# Minibinder variants against a thioredoxin family protein

The target is a thioredoxin family protein from Gammaproteobacteria, and the sequence used may be one domain of it. The binding site consists mostly of loops, with a few helical residues, and offers both hydrophobic side chains and exposed backbone.

Target sequence: MPIIKHLDQQSFTEALFNPEQQGQIAIIYFSASWCQPCKNMQPIFEQLPLYLDSSAINFGIVDIAQSPTLAPMYGIKSVPSIALFNDSRLVAIVAGEVSLQHAITKIRSALPID

Starting binder, 66 residues: NKKDLEGMSKKKFEEWIELFLSVLRNAKNEEDHKKGQREILAVLRDYKDISGDKKLFEESKARLKQ

Folding the sequences together gives this model.
């Protein structure tokens, strides 16, 4: 059962930082609730845990209106965007509406996961 | 969250405004556009209350109607 959390600034920080584990991986979806491309891409994002070895991956969703600081902090300039974090560092962004296979391929190339 | 806006620099807030306006311009229908307008206005009001920057608020609010 995939667990995807809607994040505010505090829980976003918690998703990126695990004081008991180096190399925490987080895959975070930046979105606006009324944005049609975001509505289209969200079910694709939500399928990712089924296709990735997700036991050690934190998945989350950020609404850019409810948490306005986060997108500018990480240079996210468009939605929808999937931001890939390794050990609290942004390593890649999958921008726009993409296929499930494209997202999986990009994520596997950027993160140490299977 | 209004608390998160404390300490947000004007430059970063302006970057947020540009992101949100770009999404708003592409709203598919009037209902989505109105919802987006309400959301950005709420954040603009919060930032004005925290920063005291009335000029930024009025300029940004005026851009909602372009």
């Amino acid at each position: 059962m995939p667990i995807i959390k809607h994040l505010d600034q505090q829980s976003f920080t918690e998703a990126l930082f695990n004081p008991e584990q180096q190399g925490q991986i987080a895959i975070i979806y930046f979105s606006a609730s009324w944005c049609q491309p975001c509505k289209n891409m969200q079910p694709i994002f939500e399928q990712l845990p089924l296709y990735l070895d997700s036991s050690a991956i934190n998945f989350g969703i950020v609404d850019i209106a409810q948490s306005p600081t986060l997108a500018p902090m990480y240079g996210i300039k468009s939605v929808p965007s999937i931001a890939l974090f390794n050990d609290s560092r942004l390593v890649a962004i999958v921008a726009g509406e993409v296929s499930l296979q494209h997202a999986i391929t990009k994520i596997r190339s950027a993160l140490p996961i299977d | 969250n209004k608390k998160d806006l404390e300490g947000m620099s004007k430059k970063k807030f302006e970057e947020w405004i540009e992101l949100f306006l770009s999404v708003l311009r592409n709203a598919k229908n009037e209902e989505d556009h109105k919802k987006g307008q309400r959301e950005i206005l709420a954040v603009l009001r919060d930032y004005k209350d925290i920063s005291g920057d009335k000029k930024l608020f009025e300029e940004s609010k005026a851009r909602l109607k372009q």

The site runs from target W34 and C35, across I64 and A65, to P68, P72 and the loop from G75 to V79. The binder lays helix 2 across this surface, with helix 1 near target P68 and helix 3 beside target W34. Substitutions always refer to the binder, and each variant is made from the running best, initially the starting binder. All structures and effects on binding are computed, so they are plausible estimates and not measurements.

1. The binder is altered by L19E and K28L. Its L19, in helix 2, rests against target I64, K77 and S78, while K28, in a loop, touches target Q36. Its predicted grip on the target is thereby greatly loosened, and neither substitution is kept. No reliable bound arrangement emerges, so new contacts cannot be described. Burying a carboxylate beside hydrophobic target I64 is a plausible cause, although K28L may contribute.

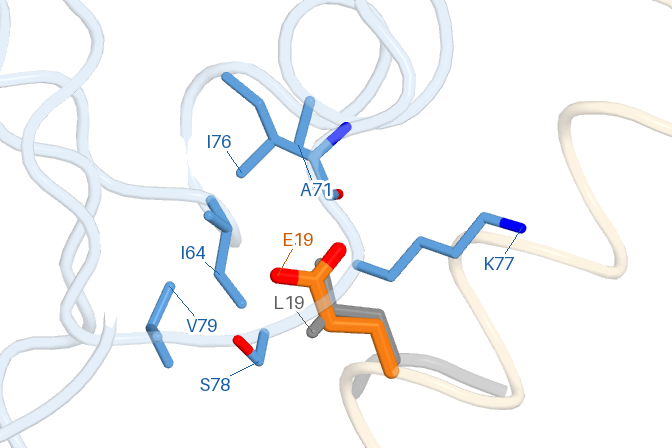
Binder substitution L19E, with the old side chain in gray, the new one in orange, and target residues including I64, K77 and S78 in blue. Dashes in these pictures mark polar contacts in a single prediction; some don't hold up in repeat predictions, and the text doesn't count them.

2. E39L replaces a helix 3 glutamate that hydrogen-bonds to target W34, touches target A65 and sits near the like charge of target D63. One would expect this variant to bind far more weakly than the running best, so E39 stays. Leucine touches target W34 but cannot hydrogen-bond to it, and binder D4 and L24 lose their contacts with target Q9 and W34, respectively. The hydrogen bond is probably worth more than any relief from charge repulsion.

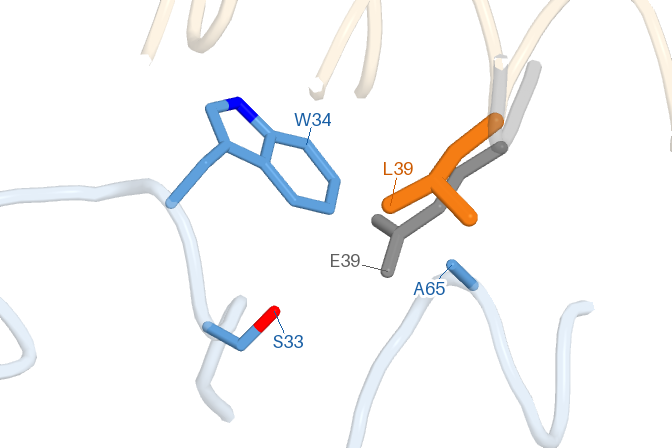
Binder substitution E39L beside target S33, W34 and A65.

3. E39V changes the same partner of target W34, and V43A shortens a helix 3 residue that leans on target P68. The predicted effect on binding is strongly unfavorable, and both are dropped. Binder V39 only grazes target W34 and A65, while A43 has no lasting contact. Binder D4 shifts from target Q9 to P68, and binder L19 and L24 lose target K77 and W34, respectively. The missing hydrogen bond may again matter, possibly compounded by poorer packing.

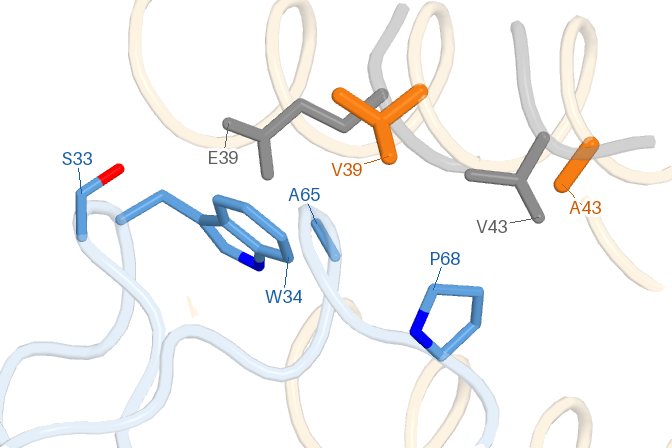
Binder substitutions E39V and V43A with target S33, W34, A65 and P68.

4. E15Y replaces a helix 2 glutamate that only brushes target P72, and I50V trims a helix 3 residue with no stable target contact. Due to this pair, the modelled interaction is reinforced, and the variant becomes the running best. Binder Y15 lies against target P72, G75 and I76 and hydrogen-bonds to the backbone of the last two, though binder L19 loses target K77. Covering this loop with a ring is the likelier source of the gain, but the substitutions are not tested separately.

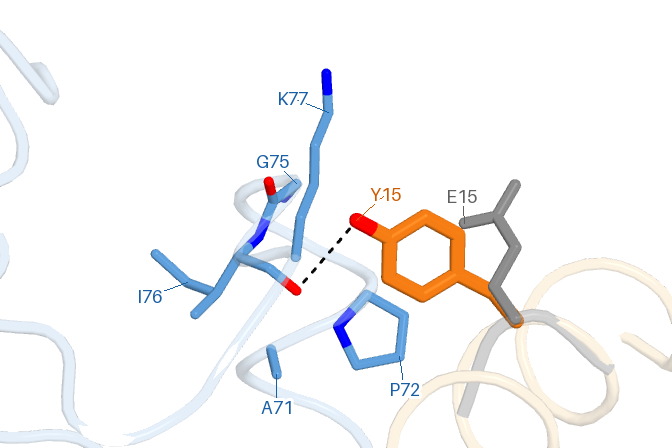
Binder substitution E15Y near target P72, G75, I76 and K77.

5. The binder is altered by M8T and V23I. Its loop residue M8 touches target T69, and V23, in helix 2, sits among target W34, C35 and V79. Its predicted grip is loosened, and the running best stands. Binder T8 scarcely reaches target T69, while I23 keeps the partners that valine had. The larger isoleucine may crowd a snug site, or threonine may suit the binder's loop poorly.

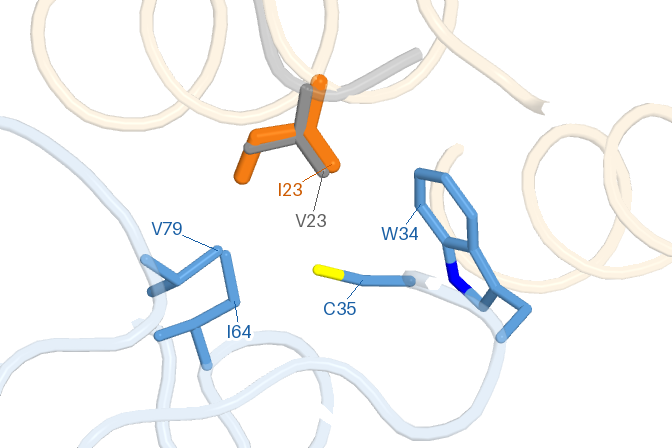
Binder substitution V23I among target W34, C35, I64 and V79.

6. L5W changes a helix 1 leucine resting on target P68, and M8R changes the methionine beside target T69. This variant is expected to bind far more weakly than the running best and is set aside. Binder W5 spans target P68 and T69 and binder W16 gains target A65, but R8 has no persistent contact. The bulky indole may take room that position 8 would use, or the new charge may be poorly placed.

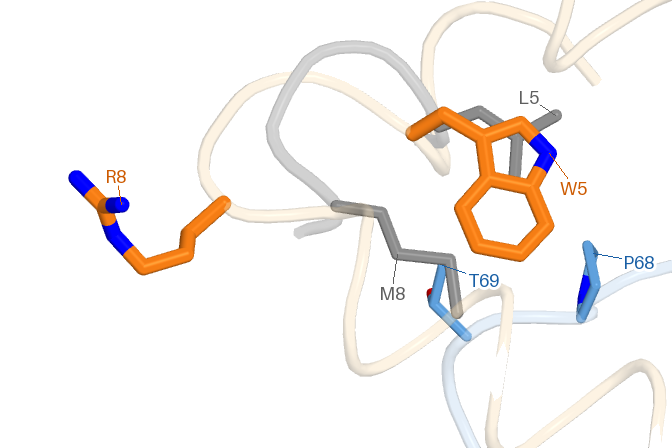
Binder substitutions M8R and L5W near target P68 and T69, with the old binder laid onto the new pose.

7. D4N neutralizes a helix 1 aspartate that touches target Q9, and V23Y enlarges the valine facing target W34, C35 and V79. The computed effect on binding is strongly unfavorable, so neither is carried forward. The binder has no dependable placement on the target. Tyrosine is plausibly too large for the space, which would agree with variant 5, although both variants include a second substitution.

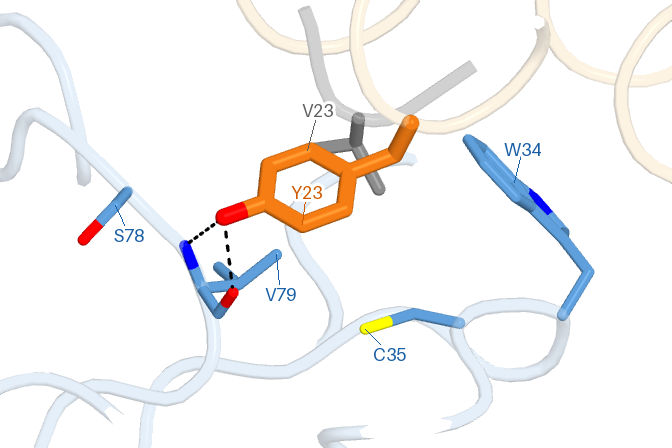
Binder substitution V23Y with target W34, C35, S78 and V79.

8. Y15F removes the hydroxyl from the tyrosine that covers target P72 and hydrogen-bonds to the backbone of target G75 and I76. E30P changes a helix 3 residue with no regular target contact. Due to these substitutions, the predicted interaction is reinforced, and both join the running best. Binder F15 gives up the hydrogen bonds but contacts target P72, G75, I76 and K77, suggesting that the ring matters more than the hydroxyl. Proline may also steady the start of helix 3, so the credit cannot be assigned.

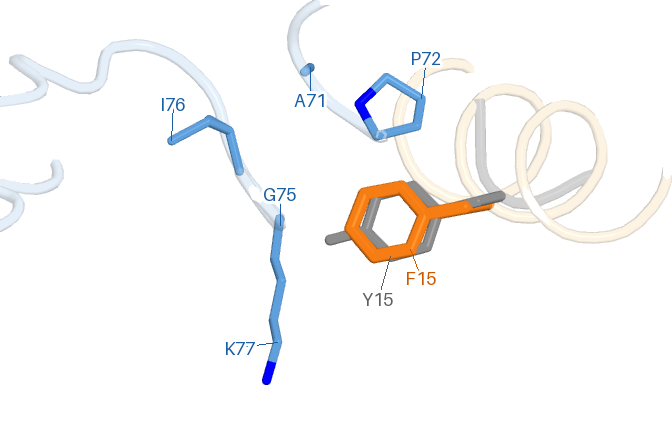
Binder substitution Y15F beside target P72, G75, I76 and K77.

9. The binder is altered by L5A and L24F, at leucines that touch target P68 from helix 1 and target W34 from helix 2. Its modelled grip is greatly loosened, and both leucines stay. Binder A5 no longer holds the target, while F24 still meets target W34. Binder D4 and M8 move onto target P68, giving up target Q9 and P72, and binder F20 loses target I64. A gap at position 5, extra bulk at position 24, or both may disturb the fit.

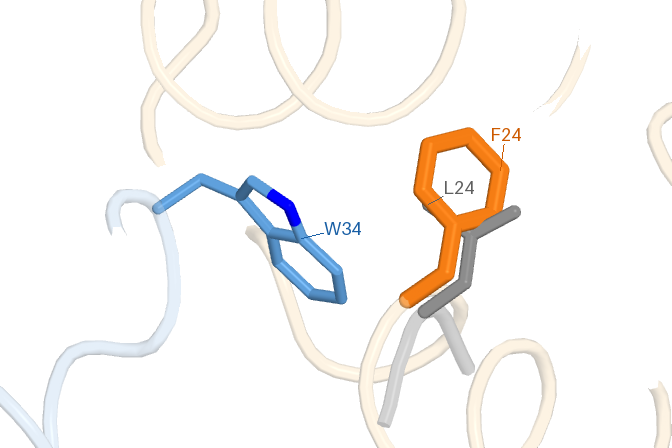
Binder substitution L24F next to target W34.

10. F20Q puts a polar amide in place of a helix 2 ring that contacts target W34, I64 and A65. One would expect this variant to bind about as tightly as the running best, which keeps F20. Binder Q20 touches target I64 and hydrogen-bonds to its backbone. Binder E39 gains a hydrogen bond to target S33 while losing target A65, and binder I40 reaches target W34. These new interactions probably offset the lost aromatic packing.

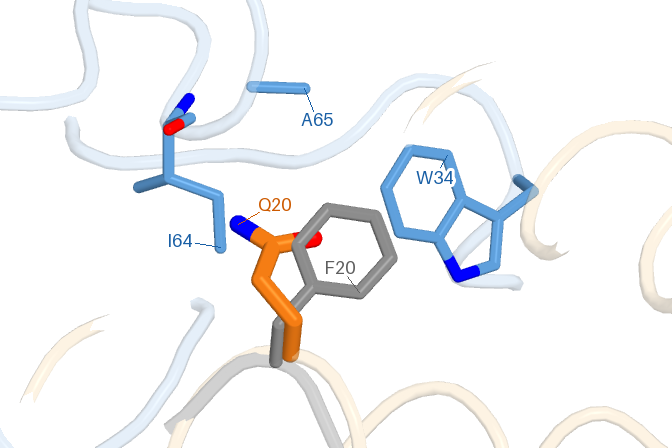
Binder substitution F20Q with target W34, I64 and A65.

11. L64A shortens a leucine in the binder's helix 4 that has no lasting contact with the target. The predicted effect on binding is favorable, and the variant becomes the running best. Alanine makes no lasting contact either, so the interface does not explain the gain. An indirect effect through the binder's own fold is possible.

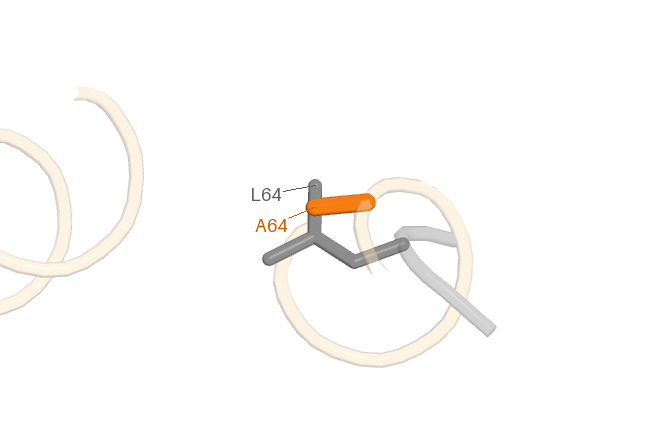
Binder substitution L64A, with no target residue close enough to be drawn.

12. L19F enlarges the leucine lying against target I64, K77 and S78. D32E lengthens a helix 3 aspartate that touches target W34 and forms a salt bridge with target K39. Due to this pair, the computed interaction is severely undermined, and neither is kept. Binder F19 adds target A71 and V79, and E32 retains the aspartate's contacts. However, binder N1 loses its backbone hydrogen bond with target Q66, and binder V23 loses target C35. The ring may wedge the surfaces apart, though D32E could share the blame.

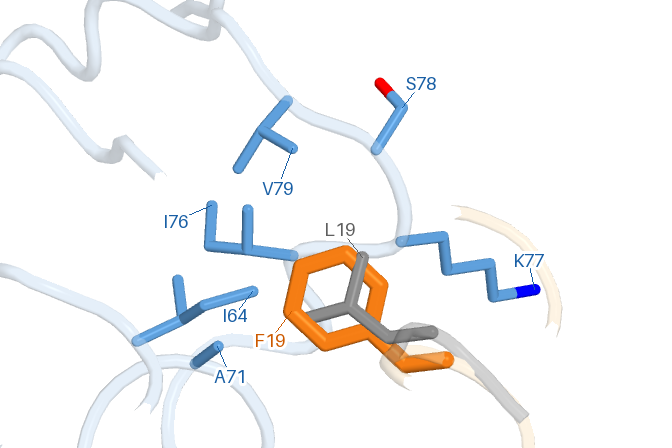
Binder substitution L19F among target I64, A71, K77, S78 and V79.

13. The binder is altered by D4Q and D32S, replacing the aspartate at target Q9 and the one at target W34 and K39. Its predicted grip is kept much as it was, and the running best is unchanged. Binder Q4 touches target P68 and hydrogen-bonds to the backbone of target Q66, while binder S32 touches target W34 and bonds to its backbone. The salt bridge disappears, as do the hydrogen bonds from binder N1 to target Q66 and from binder K35 to target S33. Gains and losses appear to balance.

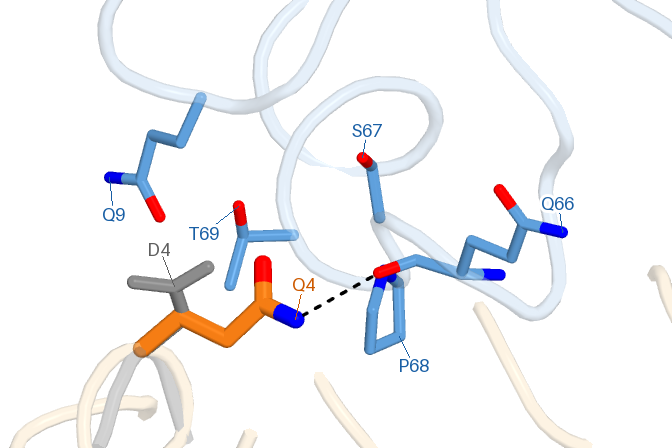
Binder substitution D4Q near target Q9, Q66 and P68.

14. K12L replaces a helix 2 lysine that lies on target P72 and hydrogen-bonds to its backbone. D32W replaces the aspartate beside target W34 and K39. This variant is expected to bind far more weakly than the running best and is dropped. Binder L12 still touches target P72, and W32 contacts target W34, Q36 and K39. The hydrogen bond and salt bridge are gone, along with the bond from binder K35 to target S33. Since variant 13 tolerates the latter two losses, the lysine's missing bond or the tryptophan's bulk is a likelier cause.

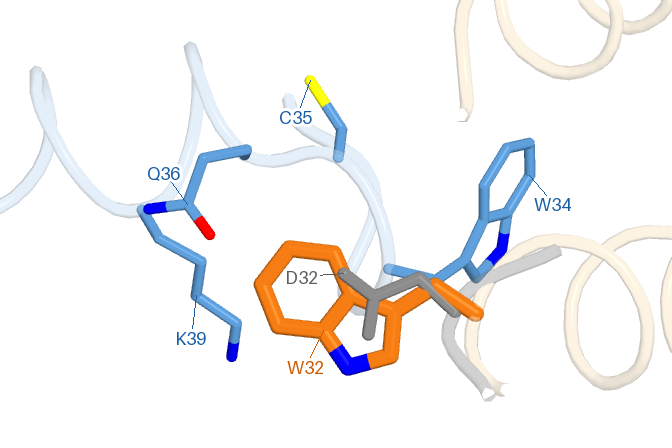
Binder substitution D32W with target W34, C35, Q36 and K39.

15. M8Q places an amide at the loop methionine, which in the running best touches target T69 and P72. The predicted effect on binding is essentially null, and M8 stays. Binder Q8 only skims target P68, T69 and P72, which suggests that close packing at this position contributes little.

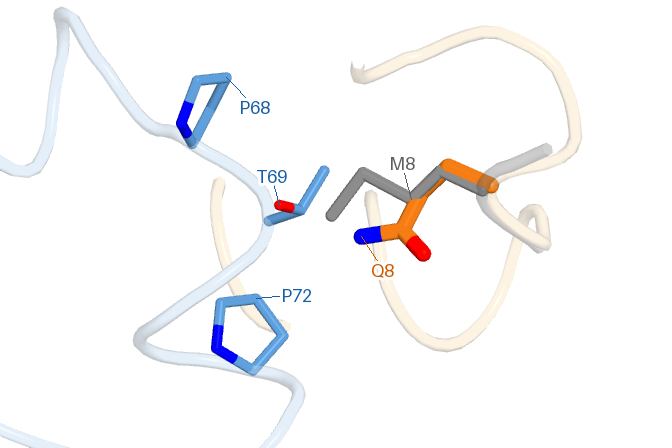
Binder substitution M8Q beside target P68, T69 and P72.

16. K35R changes a helix 3 lysine that hydrogen-bonds to target S33 and lies along target W34. The modelled interaction is largely undisturbed, and the running best keeps K35. Arginine makes the same contacts, so either long, positively charged side chain seems able to fill this role.

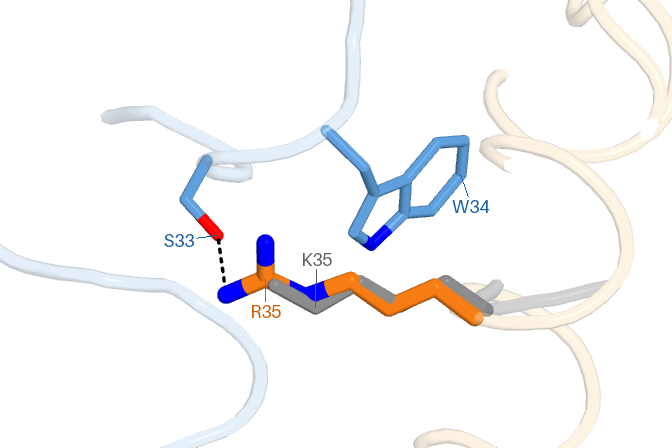
Binder substitution K35R next to target S33 and W34.

17. The binder is altered by M8L, at the methionine touching target T69 and P72. Its predicted grip stays about the same, and the substitution is not adopted. Leucine keeps target T69 but loses target P72, which again implies that this contact is dispensable.

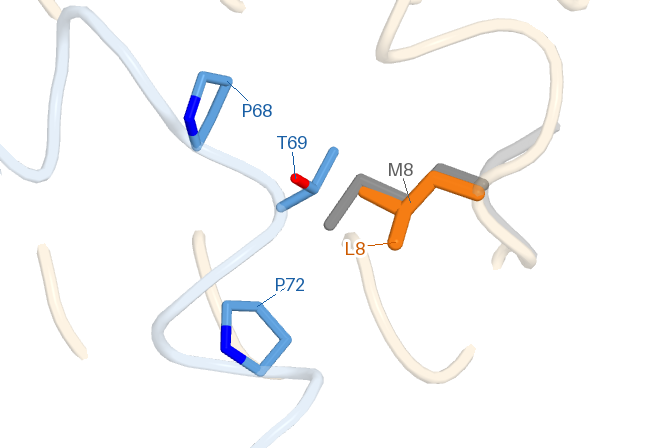
Binder substitution M8L near target P68, T69 and P72.

The overall best is variant 11, which carries E15F, E30P, I50V and L64A relative to the start. It is predicted to bind far better than the starting binder, and its interface is modelled with confidence.

Final binder: NKKDLEGMSKKKFEFWIELFLSVLRNAKNPEDHKKGQREILAVLRDYKDVSGDKKLFEESKARAKQ

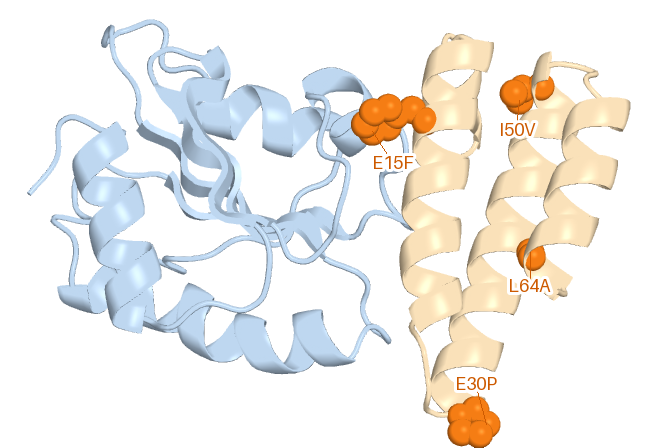
The whole final complex, with the target in pale blue, the binder in pale orange and the side chains that differ from the start as orange spheres.

The predictions favor a closely fitted, mostly hydrophobic face on binder helix 2. An aromatic ring at position 15 covers target P72 and G75 to K77, and it appears not to need a hydroxyl. Binder W16, which is never varied, bonds to the backbone of target I64 and lies against target P68 and P72. Moderately sized aliphatic side chains seem best at binder L19, V23 and L24, and at L5 and V43 over target P68, although this evidence comes from paired substitutions.

Among polar contacts, the clearest predicted preference is for binder E39, which hydrogen-bonds to target W34. The bond from binder K12 to the backbone of target P72 may also be worth keeping. There is more freedom elsewhere in the binder: position 8 accepts methionine, glutamine or leucine, position 20 phenylalanine or glutamine, and position 35 lysine or arginine, while positions 4 and 32 together accept glutamine and serine.

The predictions argue against replacing the hydrogen-bonding group at binder position 39 with a hydrocarbon. With less certainty, they also disfavor a charge at position 19, alanine at 5 or 43, and extra bulk at 5, 19, 23, 24 or 32. Several variants with larger side chains reach more of the target yet have much weaker predicted binding, so an added contact is best judged by whether the rest of the interface stays in place.